# Design review: a nanobody against a DUF4248 protein

The target was a DUF4248 domain-containing protein from Bacteroidota, possibly a single domain of it.

Target sequence: MLQDEEAYKVKAYYKYELAKMYNVCTKTFSTWIHMYIGELQQFGYTRHTKLLRPEIVRFLFERLGEP

Starting nanobody: QVQLVESGGGLVQAGGSLRLSCVVSGSISNNYIVGWYRQAPGKQRELVAAIDSSGNTAYVDSVKGRFTISKDNAKKTVYLQMNSLKPEDTADYFCNLFDFGLGRLDVWGQGTQVTVSS

The predicted pose of the binder on its target:
Amino acid sequence: MLQDEEAYKVKAYYKYELAKMYNVCTKTFSTWIHMYIGELQQFGYTRHTKLLRPEIVRFLFERLGEP
Amino acid sequence: QVQLVESGGGLVQAGGSLRLSCVVSGSISNNYIVGWYRQAPGKQRELVAAIDSSGNTAYVDSVKGRFTISKDNAKKTVYLQMNSLKPEDTADYFCNLFDFGLGRLDVWGQGTQVTVSS
Repeated sequence: MLQDEEAYKVKAYYKYELAKMYNVCTKTFSTWIHMYIGELQQFGYTRHTKLLRPEIVRFLFERLGEP
Repeated sequence: QVQLVESGGGLVQAGGSLRLSCVVSGSISNNYIVGWYRQAPGKQRELVAAIDSSGNTAYVDSVKGRFTISKDNAKKTVYLQMNSLKPEDTADYFCNLFDFGLGRLDVWGQGTQVTVSS
């Protein structure tokens, strides 16, 4: 099985980790995800959240596409 | 192949308004984000506002309530309406397209200078 770097799996990620995966700085990525703040708040997201739970990561992959 | 051209910058007195335009040429997907960034002398370029292909928007705290990002799909143009301008808004303003479709494009415009006098 030579597919260790294929599709990103839905799991918890820090914002800075996702930002790196999308090749943008963390500040840019934080502003991007705030476009969806209304939905993210239902998953417990706040502007102080640094670790993104798997349900949030799934939502973002659906909206932005996988990195 | 994809090009961005900014316009609308200039000199304005504090409290005034300007509207920046970013015209997108070339083929883009249905899944993108356009951002307005600014860079003051000696500072890092920072995102100011973003809009995605569906029209969702976000702003940094320093411009909320004063700046509005919008788009006109027919004209392939993204706007930044800047109201209640302050001297600290003085910067070169750049638009950026990040297209998540085939090719994963990350394209920048040439910039337009905004100078706010006190």

The site was largely helical, with a hydrophobic surface formed by target Tyr22, Val24, Trp32, Met35, Tyr36 and Leu64. The nanobody met it with all three CDR loops, while its framework Leu47 rested against target Thr28 and Thr31. Numbering runs sequentially along each chain, without an antibody scheme. All structures and binding changes here were computed predictions, not observations.

## Round 1: A50G/F98M

After A50G/F98M, the binder was predicted to lose affinity relative to the start, which remained the running best. Binder Ala50 had grazed target Trp32 and Met35, and binder Phe98 had lain against target Val24 and Trp32. The variant could not be placed reliably, but giving up a methyl group and an aromatic ring may have loosened the fit around that tryptophan.

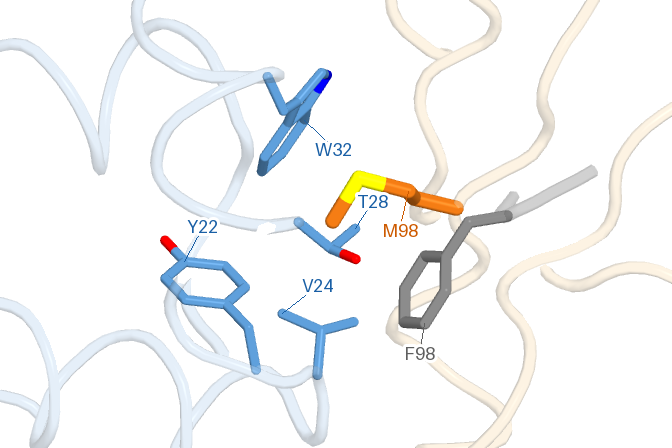
F98M beside target Tyr22, Val24, Thr28 and Trp32, with the old side chain gray, the new one orange and target residues blue. Each close-up shows one of several predicted models, with close polar atoms joined by dashes; the description keeps to bonds found in a majority of the models.

## Round 2: A50F/N56E

With A50F/N56E, predicted binding was far poorer, and the binder's position became uncertain. Phenylalanine may have crowded target Trp32 and Met35, which the alanine already brushed. Glutamate added length and charge where binder Asn56 had leaned on target Met35 and Tyr36.

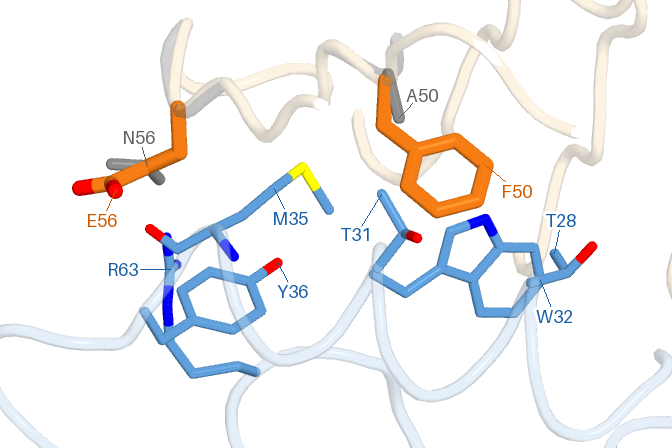
A50F/N56E laid onto the earlier pose, with target Thr28, Thr31, Trp32, Met35, Tyr36 and Arg63.

## Round 3: A58S/F98Y

The A58S/F98Y change seemed to help in the model, and both swaps entered the running best. In CDR2, Ser58 kept alanine's contacts with target Thr31 and Met35, reached target His34 and hydrogen-bonded to the Thr31 backbone. In CDR3, Tyr98 stayed against target Trp32 and traded contact with target Val24 for a hydrogen bond to the target's Tyr22 backbone. Each added hydroxyl found a partner with little extra bulk, so either could explain the gain.

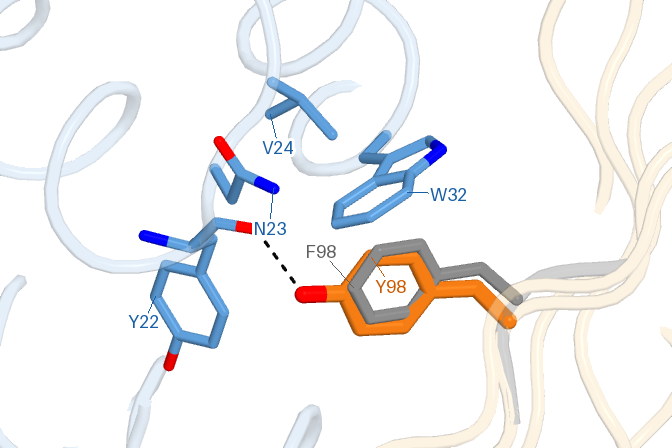
F98Y with target Tyr22, Asn23, Val24 and Trp32.

## Round 4: T57F/Y98F

Following T57F/Y98F, the modelled complex showed impaired binding. Binder position 57 only skimmed target Met35 before and after. Binder Phe98 still met target Trp32 but lacked the hydroxyl that had bonded to the target's Tyr22 backbone. This suggested that the bond mattered, although the accompanying swap prevented a clean test.

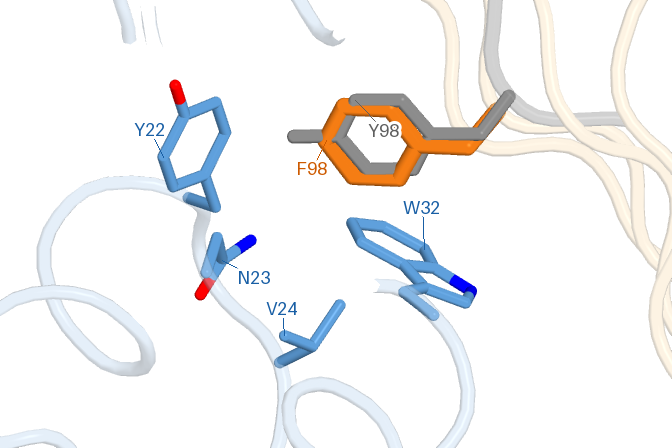
Y98F with target Tyr22, Asn23, Val24 and Trp32.

## Round 5: V34M/N56G

Following V34M/N56G, computed binding was sharply reduced, and no dependable pose emerged. Glycine removed the binder side chain that had touched target Met35 and Tyr36, and may have made CDR2 more flexible. Binder Val34 had made no lasting target contact, so any effect of methionine was probably indirect.

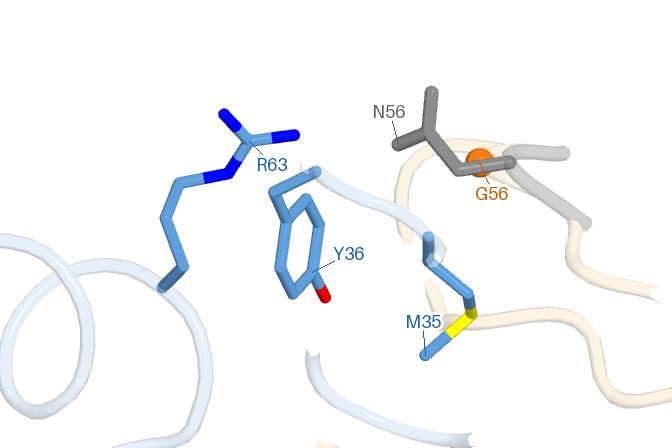
N56G with target Met35, Tyr36 and Arg63.

## Round 6: I33Y/I51M

After I33Y/I51M, the binder was expected to show a large loss in affinity. Its Ile33 had nestled against target Trp32 and Met35, while its Ile51 had scarcely reached that methionine. The new arrangement was unresolved, but tyrosine may have been too large for the hydrophobic space that Ile33 filled.

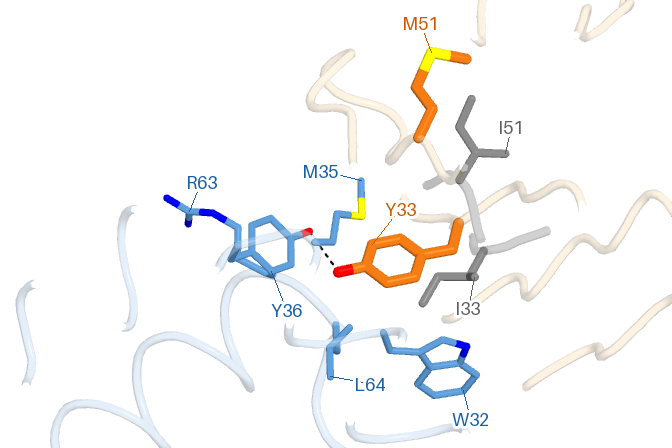
I33Y/I51M with target Trp32, Met35, Tyr36, Arg63 and Leu64.

## Round 7: T57I/S58Y

With T57I/S58Y, binding was predicted to be much poorer. Binder position 57 remained marginal to target Met35. Binder Tyr58 touched target His34 and Met35 but lost serine's contact and hydrogen bond with target Thr31. Elsewhere, binder Tyr98 lost its backbone bond and met target Thr28, which binder Leu47 had left. The bulky ring at 58 plausibly disturbed the wider interface.

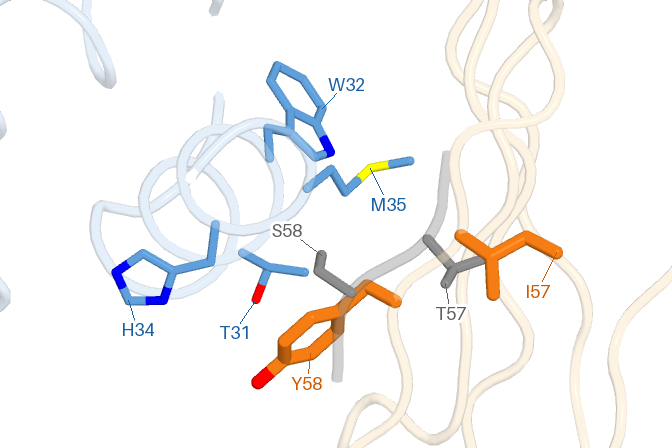
T57I/S58Y with target Thr31, Trp32, His34 and Met35.

## Round 8: D52N/F100L

The D52N/F100L change seemed to hurt predicted binding. Binder Asn52 preserved aspartate's contact with target Met35 and hydrogen bond to target Tyr36. Binder Phe100 had spanned target Tyr22, Trp32 and Leu64, whereas leucine reached only Leu64, making lost aromatic packing the likelier cause. Binder Asn56 also left target Tyr36, and binder Arg104 exchanged a bond to the target's Pro67 backbone for contact with target Tyr22.

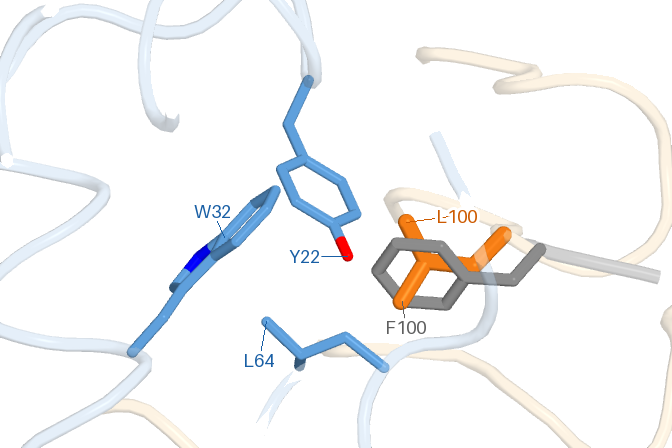
F100L with target Tyr22, Trp32 and Leu64.

## Round 9: G101S/L102R

Following G101S/L102R, the modelled complex showed improved binding, and both swaps were carried forward. Neither CDR3 position touched the target consistently before or after, so contacts did not explain the gain. Serine might have restrained the loop, and arginine might have suited an exposed position better than leucine.

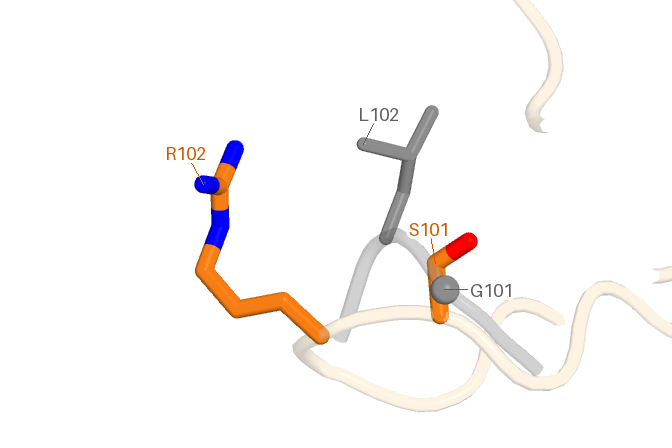
G101S/L102R, with no target residue near enough to draw.

## Round 10: D52E/S58G

Following D52E/S58G, predicted binding was greatly reduced, leaving no trustworthy pose. Glutamate's extra carbon may have spoiled the fit of binder position 52 against target Met35 and Tyr36. Glycine removed the binder hydroxyl that had bonded to the target's Thr31 backbone.

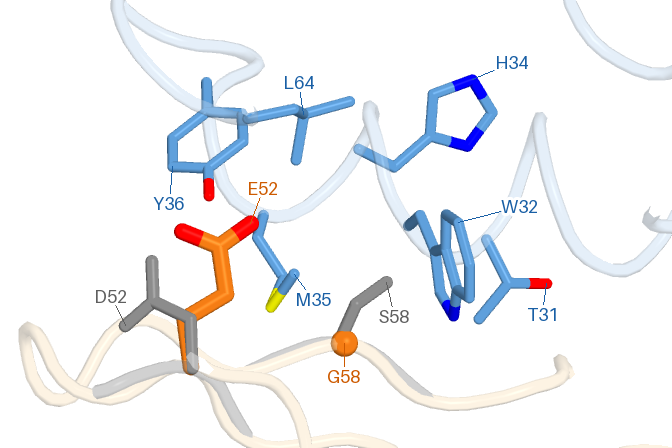
D52E/S58G laid onto the earlier pose, with target Thr31, Trp32, His34, Met35, Tyr36 and Leu64.

## Round 11: D52V/N56F

After D52V/N56F, computed affinity fell far below that of the running best. Binder Asp52 and Asn56 had both engaged target Met35 and Tyr36. The new contacts were uncertain, but valine could not supply aspartate's hydrogen bond, and phenylalanine may have been too bulky beside it.

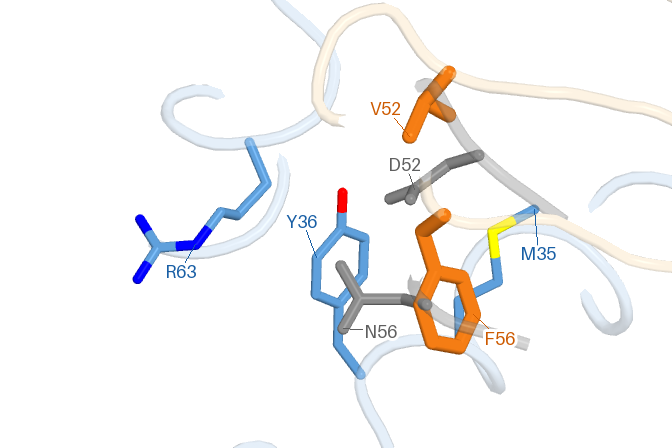
D52V/N56F with target Met35, Tyr36 and Arg63.

## Round 12: S58N/Y98L

With S58N/Y98L, binding was expected to be far poorer, and the binder could not be positioned with confidence. The swaps removed the hydroxyls that had bonded to the target backbone at Thr31 and Tyr22. Asparagine may have been too long to replace serine, while leucine offered no flat ring to target Val24 and Trp32, both of which binder Tyr98 had by then touched.

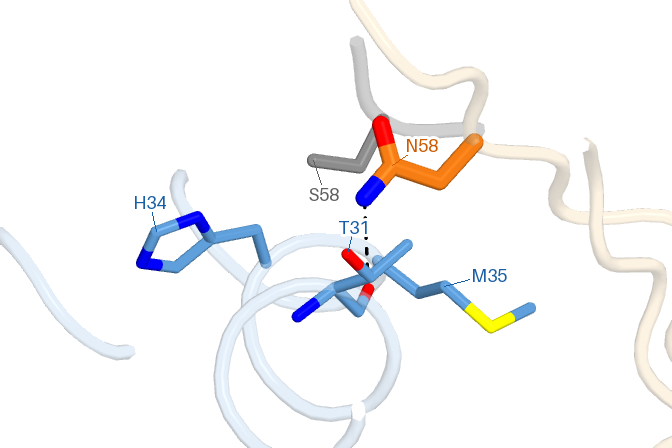
S58N with target Thr31, His34 and Met35.

## Round 13: A50Y/D52Y

The A50Y/D52Y change seemed to hurt badly in the model, which settled on no clear arrangement. Binder Ala50 had sat just within reach of target Trp32 and Met35, and binder Asp52 had bonded to target Tyr36. Two large rings probably overfilled this face of CDR2.

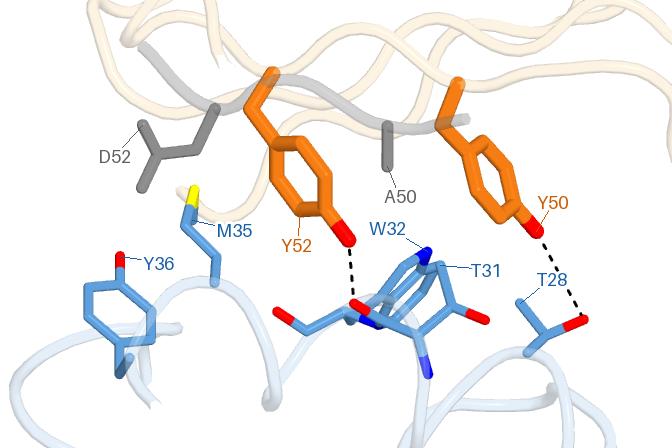
A50Y/D52Y with target Thr28, Thr31, Trp32, Met35 and Tyr36.

## Round 14: N31Y/N56W

Following N31Y/N56W, the complex showed severely impaired predicted binding. Binder Tyr31 lay against target Leu64 and Gly65 without asparagine's bond to the Leu64 backbone. Binder Trp56 kept target Tyr36, left Met35 and hydrogen-bonded to target Glu39.

The pose shifted, bringing new contacts that included a salt bridge between binder Asp52 and target Arg63. These apparently could not compensate for pulling binder Ile33 off target Trp32, and binder Leu47 off target Thr28 and Thr31.

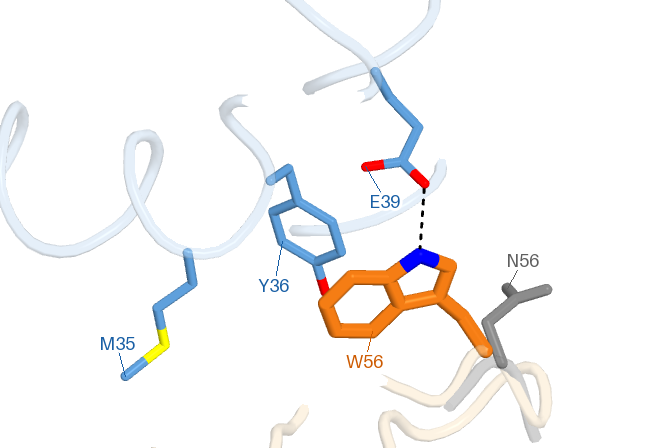
N56W with target Met35, Tyr36 and Glu39, the old binder laid onto the new pose.

## Round 15: S54Q/L105P

Following S54Q/L105P, computed binding was enhanced, and both swaps joined the running best. Neither binder position 54 in CDR2 nor 105 in CDR3 held a steady target contact before or after, but binder Tyr98 gained packing against target Tyr22. Proline may have stiffened CDR3 favorably, although its effect was not separated from glutamine's.

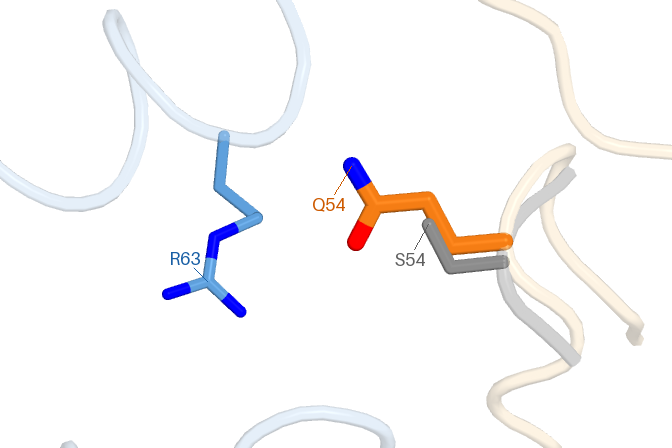
S54Q with target Arg63.

## Round 16: V34M/F100Q

After V34M/F100Q, the binder showed a large predicted loss in affinity. Its position 34 stayed out of the interface, while its Gln100 retained target Leu64 but lost target Tyr22 and Trp32. Binder Asn31 and Tyr98 lost their backbone bonds, although binder Asp52 gained packing against target Tyr36. The phenylalanine ring may have braced neighboring contacts as well as making its own.

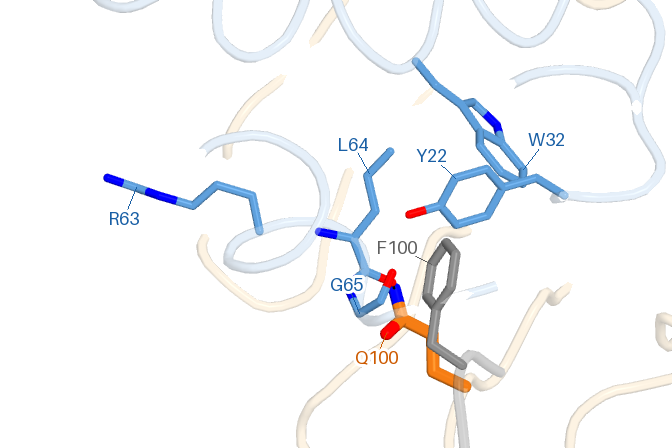
F100Q with target Tyr22, Trp32, Arg63, Leu64 and Gly65.

## Round 17: F100Q/D106E

With F100Q/D106E, modelled binding was far poorer. Binder Gln100 touched target Leu64 and bonded to the target's Arg63 backbone, but again missed the aromatic pair. Binder position 106 remained uninvolved. The pose moved, costing binder Asn31 its bond and binder Tyr98 its packing with target Tyr22 and Val24. A polar contact appeared a poor substitute for the ring.

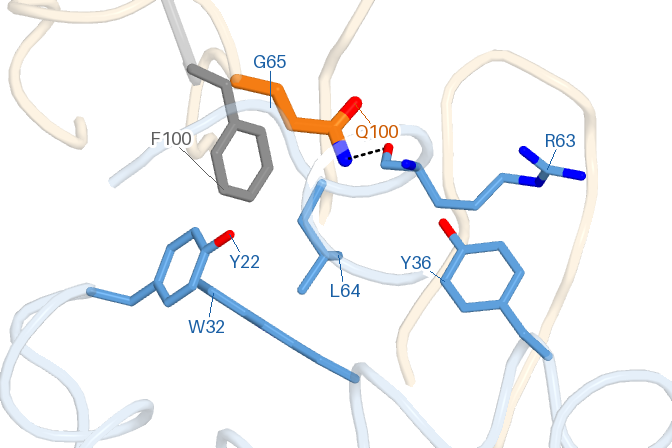
F100Q with target Tyr22, Trp32, Tyr36, Arg63, Leu64 and Gly65.

## Round 18: G55D/D106E

The G55D/D106E change seemed to hurt predicted binding greatly. Neither binder position made lasting target contact in either form, so the contacts offered no explanation. The CDR2 turn may have needed a backbone shape that glycine adopts more easily than aspartate.

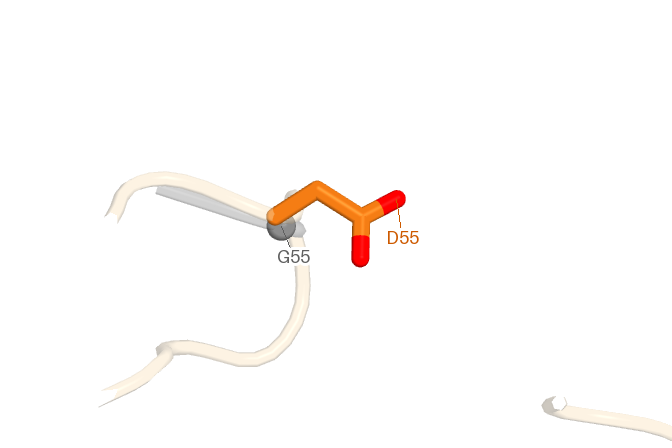
G55D, with no target residue near enough to draw.

## The best design

The best design came from round 15 and carried A58S/F98Y, G101S/L102R and S54Q/L105P. It was predicted to bind far better than the start, with moderate confidence in its interface. That interface also included a salt bridge from the binder's framework Glu46 to target Lys27.

Final nanobody: QVQLVESGGGLVQAGGSLRLSCVVSGSISNNYIVGWYRQAPGKQRELVAAIDSQGNTSYVDSVKGRFTISKDNAKKTVYLQMNSLKPEDTADYFCNLYDFSRGRPDVWGQGTQVTVSS

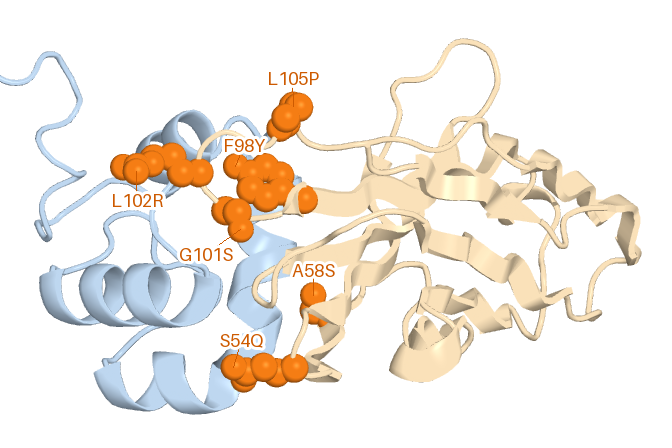
The final complex, with the target pale blue, the binder pale orange and side chains that differ from the start as orange spheres.

## What this target wants from a binder

The predictions favored hydrophobic cover for target Trp32 and its neighbors: isoleucine at binder position 33 and aromatic rings at 98 and 100, with framework Leu47 alongside. Around that core, they favored hydrogen bonds to the target backbone from binder Asn31, Ser58 and Tyr98. Near target Met35 and Tyr36, the preferred binder side chains were compact, with alanine at 50 and short polar residues at 52 and 56. Loop positions outside the interface also mattered, in both directions.

The predictions disfavored large rings at binder positions 31, 33, 50, 52, 56 and 58, glycine at 50, 56 and 58, and loss of the ring at 98 or 100. New polar contacts did not rescue designs that gave up central packing. Because every round paired two swaps, these preferences for individual positions remain inferences.